The target was the actinomycete quinol monooxygenase YgiN, with the sequence: MTEPLVLVATMVAKPGQEELVEKTLTAALPAVHAEPGCLRYALHRKAGTTGEFVMIEKWASQEALGAHMKGAAMREVGTTLAQALTGPPHLVFLDALPAGDLNAGAH

The starting binder was a nanobody with the sequence: QLQLVESGGGLVQAGGSMRLSCAASGFSDDYFFGWHRQAPGKQRELVAKIFLVWISYDDSVKGRFTISRDNTKNTVYLQMNSLKVEDTAVYYCAAKNFVDPIGKTYWGQGTQVTVSS

Predicted structure:
């Protein structure tokens, strides 16, 4: 059985591209949320910035994340983001350490 | 089995061009690929990385080097233009599964690039 994946993706917009990046990511959310195995895909802006965005993600399996990264939604936004971001998204994968309350202590 | 084999290295005059190839047998499109280099007496450094539409370069090679991937040939390329003597190094192809953070990094054996003045 495959294990769920949790990751944080950080994206930094080029100066002047902040609104484009936000709108592009926001518009993609409904399609990504409908993808098989999408358990969490939540867009954030890093507090105190105008152009640093953080996606907090949870995927049911490595296969689900792989399909997402190669999928239609990411293909549609990828060329825009590749031009509007200062570089590729920075990904940090996390191992869950669940403890305490079933909801508050698990992601 | 998963294998990386570099080719295309050799001797080139400063200001010249060279293309390196990396045959990437058995790798799915779940892998990102990179070119690294190691000059004598220095640590191995990332030069360029490619994953789907995402490409990044070390500042020292931006505008001179281009990484690309031909999915039909399972081959990753590094086009090196305007070569400088300081680009002299052994160049290594590397691959890592982007959805398996504890998985291994695969390395080729390297190809020597020597830039003479």
């Amino acid at each position: 059985m495959t294990e769920p994946l949790v990751l944080v993706a950080t994206m930094v917009a080029k100066p002047g591209q902040e609104e484009l990046v936000e709108k592009t990511l926001t518009a993609a959310l409904p399609a990504v949320h409908a993808e098989p195995g999408c358990l969490r895909y939540a867009l954030h802006r890093k507090a105190g910035t105008t152009g640093e965005f953080v996606m907090i993600e949870k995927w049911a399996s490595q296969e689900a994340l792989g399909a997402h990264m190669k999928g239609a939604a990411m293909r549609e936004v990828g060329t825009t983001l590749a031009q509007a971001l200062t570089g590729p998204p920075h990904l940090v994968f996390l191992d869950a350490l669940p403890a305490g309350d079933l909801n508050a202590g698990a992601h | 089995q998963l294998q990386l084999v570099e080719s295309g290295g050799g001797l080139v005059q400063a200001g010249g061009s060279m293309r390196l190839s990396c045959a990437a047998s058995g790798f799915s499109d779940d892998y990102f690929f990179g070119w690294h280099r190691q000059a004598p007496g220095k640590q191995r450094e990332l030069v360029a990385k490619i994953f789907l539409v995402w490409i990044s370069y070390d500042d020292s090679v931006k505008g001179r080097f281009t990484i690309s991937r031909d999915n039909t040939k399972n081959t990753v390329y590094l086009q090196m233009n305007s070569l400088k003597v300081e680009d002299t190094a052994v160049y290594y192809c590397a691959a890592k599964n982007f959805v398996d953070p504890i998985g291994k990094t695969y390395w080729g054996q390297g190809t020597q690039v020597t830039v003479s003045s």

Residues were numbered sequentially along each chain, without an antibody scheme. The site on YgiN comprised helix residues Q62, L65, G66, M69, K70, G78, L81 and A82, strand residues L5, L91 and F93, and loop residues L85, G87, P88, P89 and D95. Every structure, gain and loss described here was computed, not measured. Each mutant carried substitutions in the parent sequence, meaning the best nanobody up to that point.

The first mutant combined D29Q in CDR1, where aspartate formed a salt bridge with target K70, and D100Q in CDR3, where aspartate lay against target Q62. Predicted binding was weaker. No reliable pose emerged, although removing a negative charge beside the lysine may have contributed.

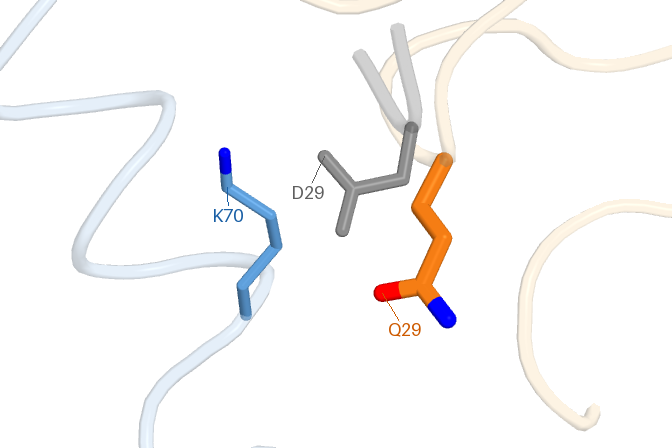
D29Q beside target K70, with the old side chain gray, the new one orange and the target residue blue. Throughout, dashed lines are the polar contacts of just the one model drawn; the text counts only contacts that most of the models share.

I102Y replaced a CDR3 isoleucine that had no steady contact with the target. The modelled interaction became much stronger, and this mutant became the parent sequence. The tyrosine rested against target D95 and hydrogen-bonded to it, suggesting that its length and hydroxyl reached a partner unavailable to isoleucine.

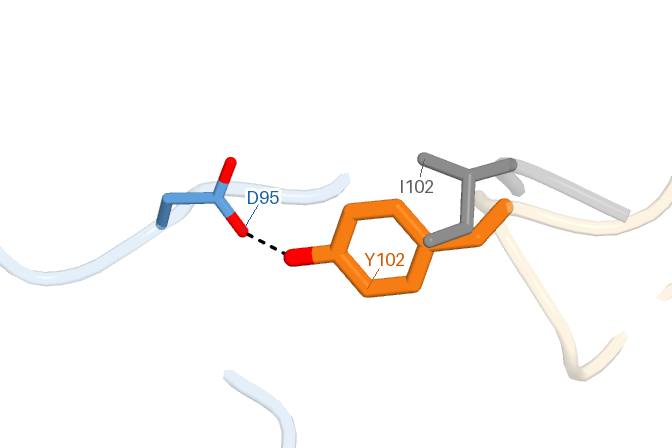
I102Y with target D95.

D29E lengthened the side chain bridging to target K70, while F51M removed a CDR2 ring that touched target M69. Computed binding went down. E29 still met K70 but without the salt bridge, M51 shifted to target P88 and L91, and binder V99 lost target Q62. Keeping the charge apparently did not preserve the bridge's geometry, though either substitution could have been responsible.

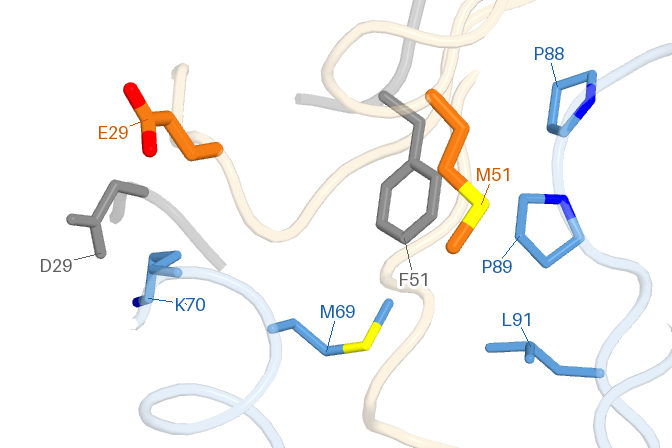
F51M and D29E with target M69, K70, P88 and L91.

In CDR2, W54L was paired with I55V. The tryptophan had spanned target L81, A82, L85, P88 and P89, whereas the isoleucine only grazed P88. Predicted binding weakened. L54 no longer reached L81 or L85, and V55 merely brushed the target loop. Binder F51 picked up P88, probably too little to replace the broad indole surface.

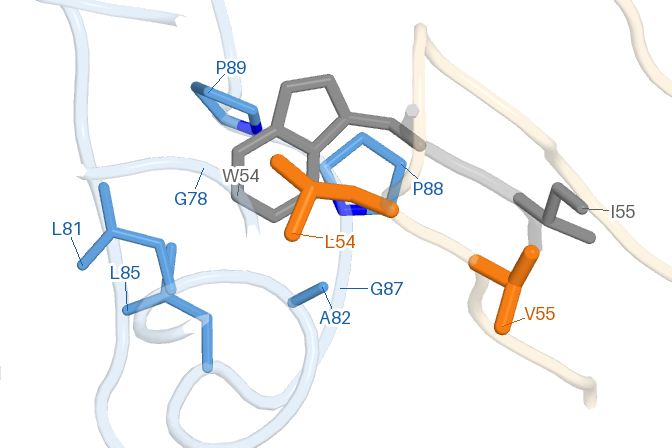
W54L and I55V with target L81, A82, L85, P88 and P89.

D100T and Y102A altered the residues that hydrogen-bonded to target Q62 and D95, respectively. Computed binding fell sharply, and the nanobody could not be placed with confidence. Alanine could supply neither the ring nor the hydroxyl of tyrosine, a likely cost that could not be separated from that of T100.

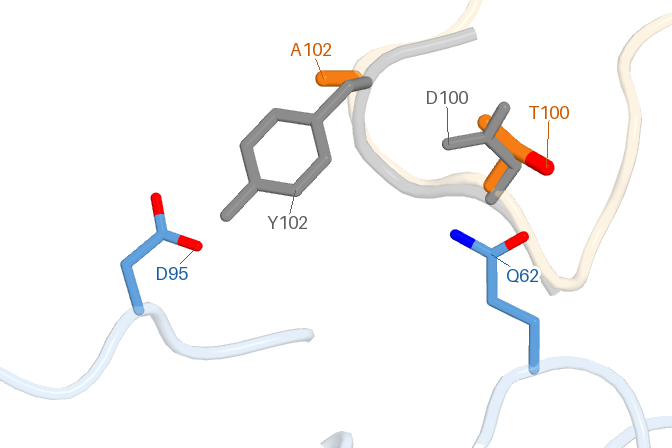
D100T and Y102A with target Q62 and D95.

Another mutant joined D29N, at the salt bridge to target K70, with Y102D, at the hydrogen bond to target D95. The modelled interaction was far weaker and yielded no dependable structure. Plausibly, an attraction to K70 had been removed while a repulsion from D95 had been introduced.

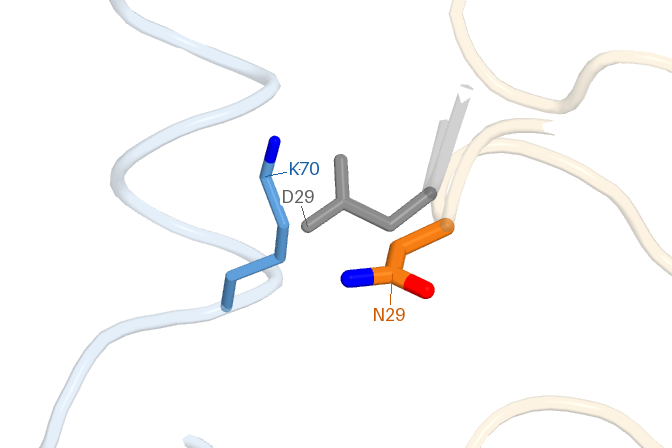
D29N with target K70.

V99T changed a valine lying against target Q62 and L65, and D100L changed the aspartate hydrogen-bonded to Q62. Predicted binding was much weaker. T99 retained only L65, and L100 touched Q62 without bonding to it. Exchanging the polar and nonpolar character of these neighbours seemed to suit the target helix poorly.

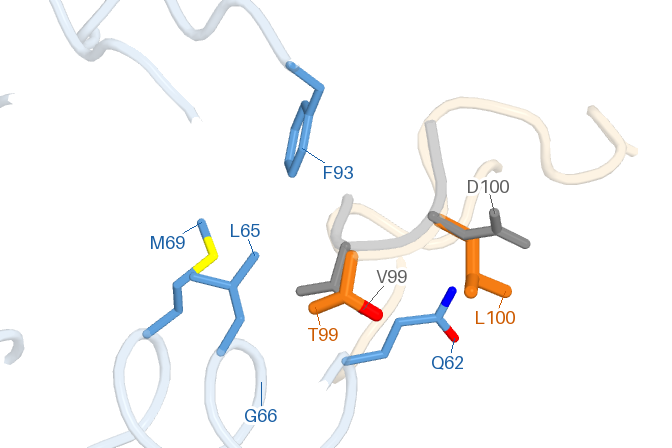
V99T and D100L near target Q62 and L65.

D29E was next combined with Y102F, again varying the partners of target K70 and D95. Computed binding dropped steeply, leaving no trustworthy pose. Phenylalanine lacks the hydroxyl needed for the bond to D95, which fitted a role for that group, but E29 may have shared the blame.

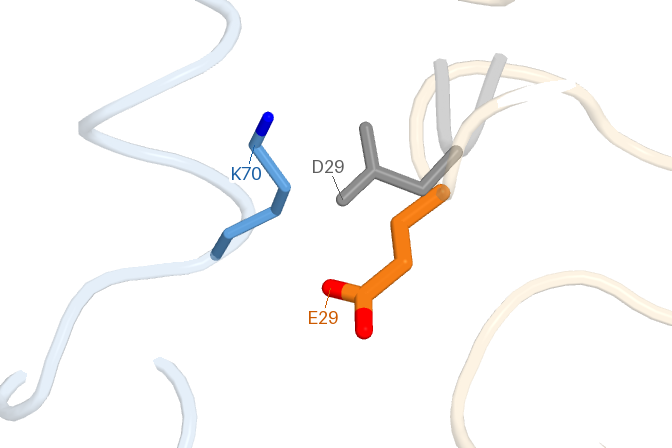
D29E with target K70.

W54L was then made alone, replacing the ring that stretched from target L81 and A82 to L85, P88 and P89. The modelled interaction weakened greatly. Leucine again missed L81 and L85, and target P88 gained binder F51 but lost binder S56. This isolated the value of tryptophan, most likely its breadth across a hydrophobic patch. The contacts did not clearly explain the milder loss when I55V was also present.

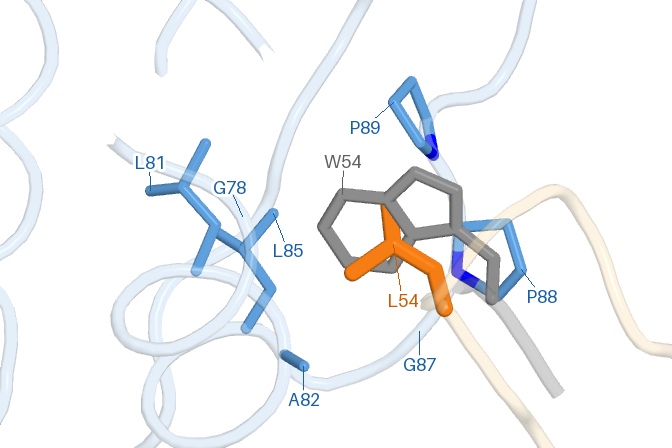
W54L with target L81, A82, L85, P88 and P89.

I55L and S56I changed adjacent CDR2 residues, of which the first skimmed target P88 and the second sat against it. Predicted binding was stronger, and both substitutions entered the parent sequence. L55 made no persistent target contact, while I56 stayed on P88. The contacts offered no clear reason for the gain.

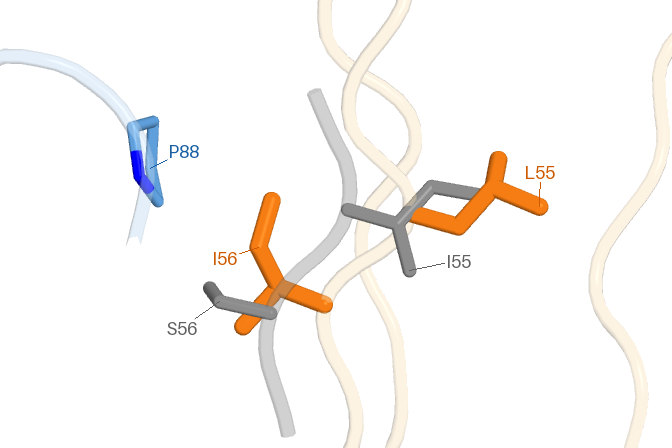
S56I and I55L with target P88.

D29W and F51W placed tryptophans at positions touching target K70 and M69, respectively. Computed binding declined. W29 remained against K70, W51 lay on target P88, P89 and L91, and neither it nor binder L52 now touched M69. The added bulk may have drawn CDR2 away from the methionine, and the charge at position 29 was also gone.

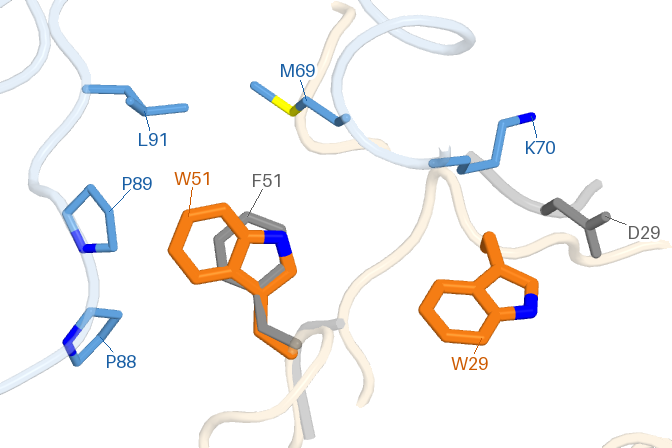
F51W and D29W with target M69, K70, P88, P89 and L91.

F98S replaced a CDR3 ring covering target M69 and K70, and Y102F changed the hydrogen-bond donor to target D95. The result was far weaker predicted binding, with no reliable placement of the nanobody. Reduced hydrophobic cover and the missing hydroxyl were both plausible causes.

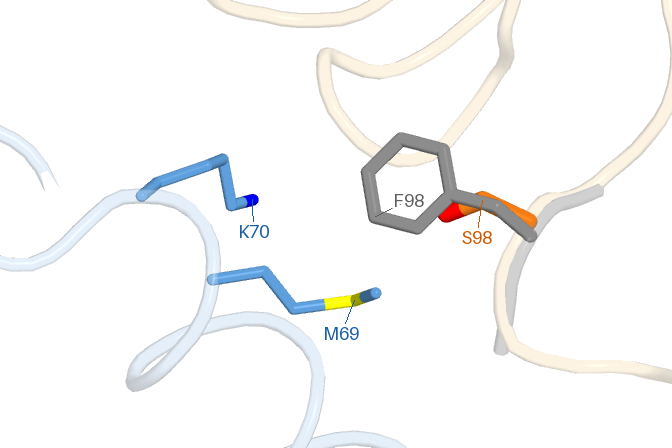
F98S with target M69 and K70.

W54I and D100A were introduced together. In this parent sequence, W54 contacted target A82, P88 and P89, and D100 contacted target Q62. Computed binding went down markedly, and the pose was uncertain. Both side chains had shrunk, presumably leaving CDR2 and CDR3 with less surface to offer.

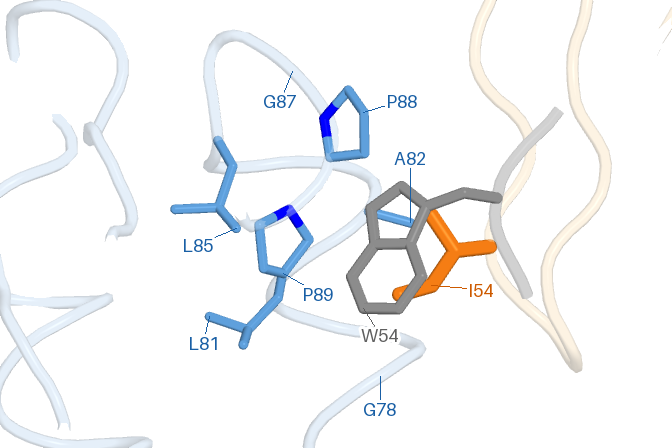
W54I near target A82, P88 and P89.

V53L enlarged a CDR2 residue resting on target G78, while V99T altered the valine beside target Q62 and L65. The modelled interaction got weaker. L53 additionally reached target A82, but T99 again lost Q62, and binder F51 moved from target M69 to P88. The extra reach apparently did not offset these changes.

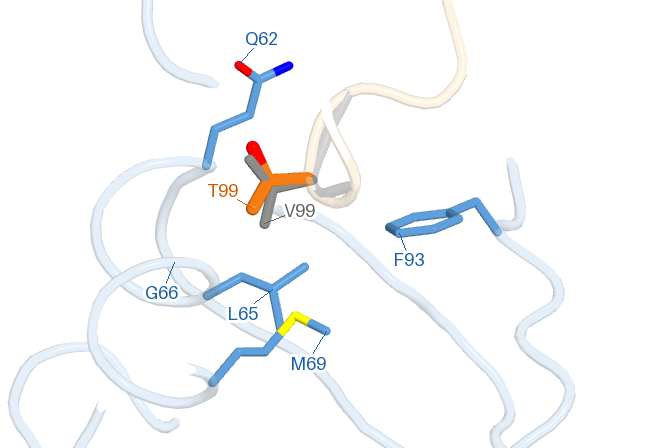
V99T near target Q62, L65 and M69.

D100E extended the acid next to target Q62, and P101L replaced the proline lying on target F93. Predicted binding was greatly reduced, and no well-defined complex was obtained. Proline may have held CDR3 in a shape that presented binder Y102, although its effect was not isolated.

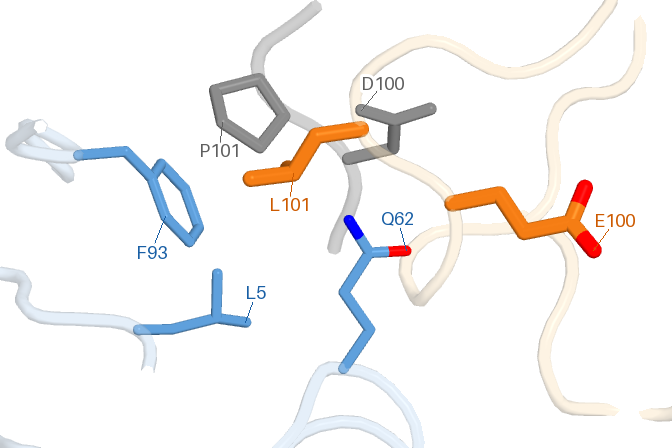
P101L and D100E with target L5, Q62 and F93.

D30N neutralized a CDR1 aspartate salt-bridged to target K70, and I56S returned serine to a position touching target P88. Computed binding went up, and both substitutions were kept. N30 hydrogen-bonded to K70, S56 remained against P88, and binder F51 gained target L91. A neutral partner may have suited a lysine that could already pair with binder D29, but neither substitution could be credited alone.

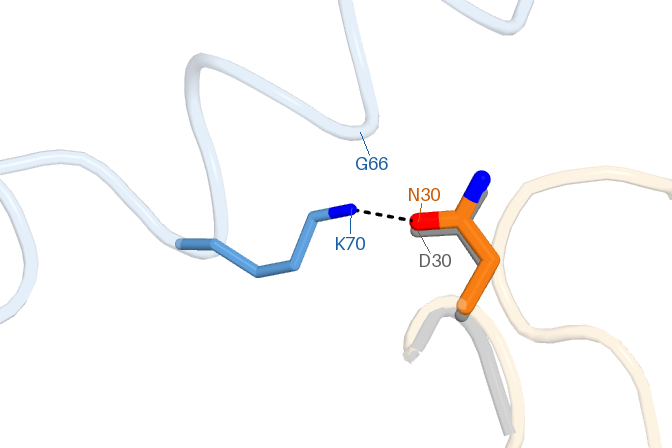
D30N with target G66 and K70.

This mutant was the best design overall, differing from the start by D30N, I55L and I102Y. Its interface was confidently modelled, and its predicted binding was far stronger than that of the starting nanobody. Its sequence was: QLQLVESGGGLVQAGGSMRLSCAASGFSDNYFFGWHRQAPGKQRELVAKIFLVWLSYDDSVKGRFTISRDNTKNTVYLQMNSLKVEDTAVYYCAAKNFVDPYGKTYWGQGTQVTVSS

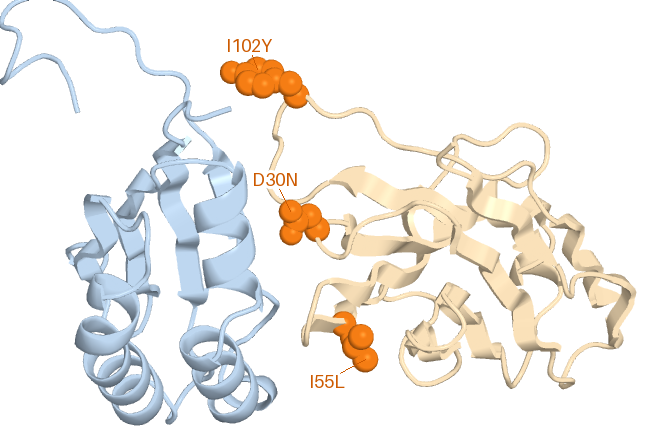
The final complex, with the target pale blue, the binder pale orange and the side chains from D30N, I55L and I102Y as orange spheres.

Taken together, the predictions most clearly favored two aromatic binder residues, each supported by a single substitution: tryptophan at 54, spanning the hydrophobic target patch from L81 to P89, and tyrosine at 102, hydrogen-bonding to target D95. Evidence elsewhere came from paired substitutions and was less direct. Around target K70, the preferred combination was aspartate at binder position 29 and asparagine at 30. In CDR3, the predictions favored F98 over target M69, nonpolar V99 against L65, D100 beside Q62 and P101 on F93. In CDR2, they favored F51 and the compact V53, with leucine at 55 and serine sufficient at 56. The changes to avoid, on these estimates, were smaller aliphatic residues at 54, loss of the tyrosine hydroxyl at 102, replacement of the aspartates at 29 and 100, polar residues at 98 or 99, and added bulk at 51 or 53.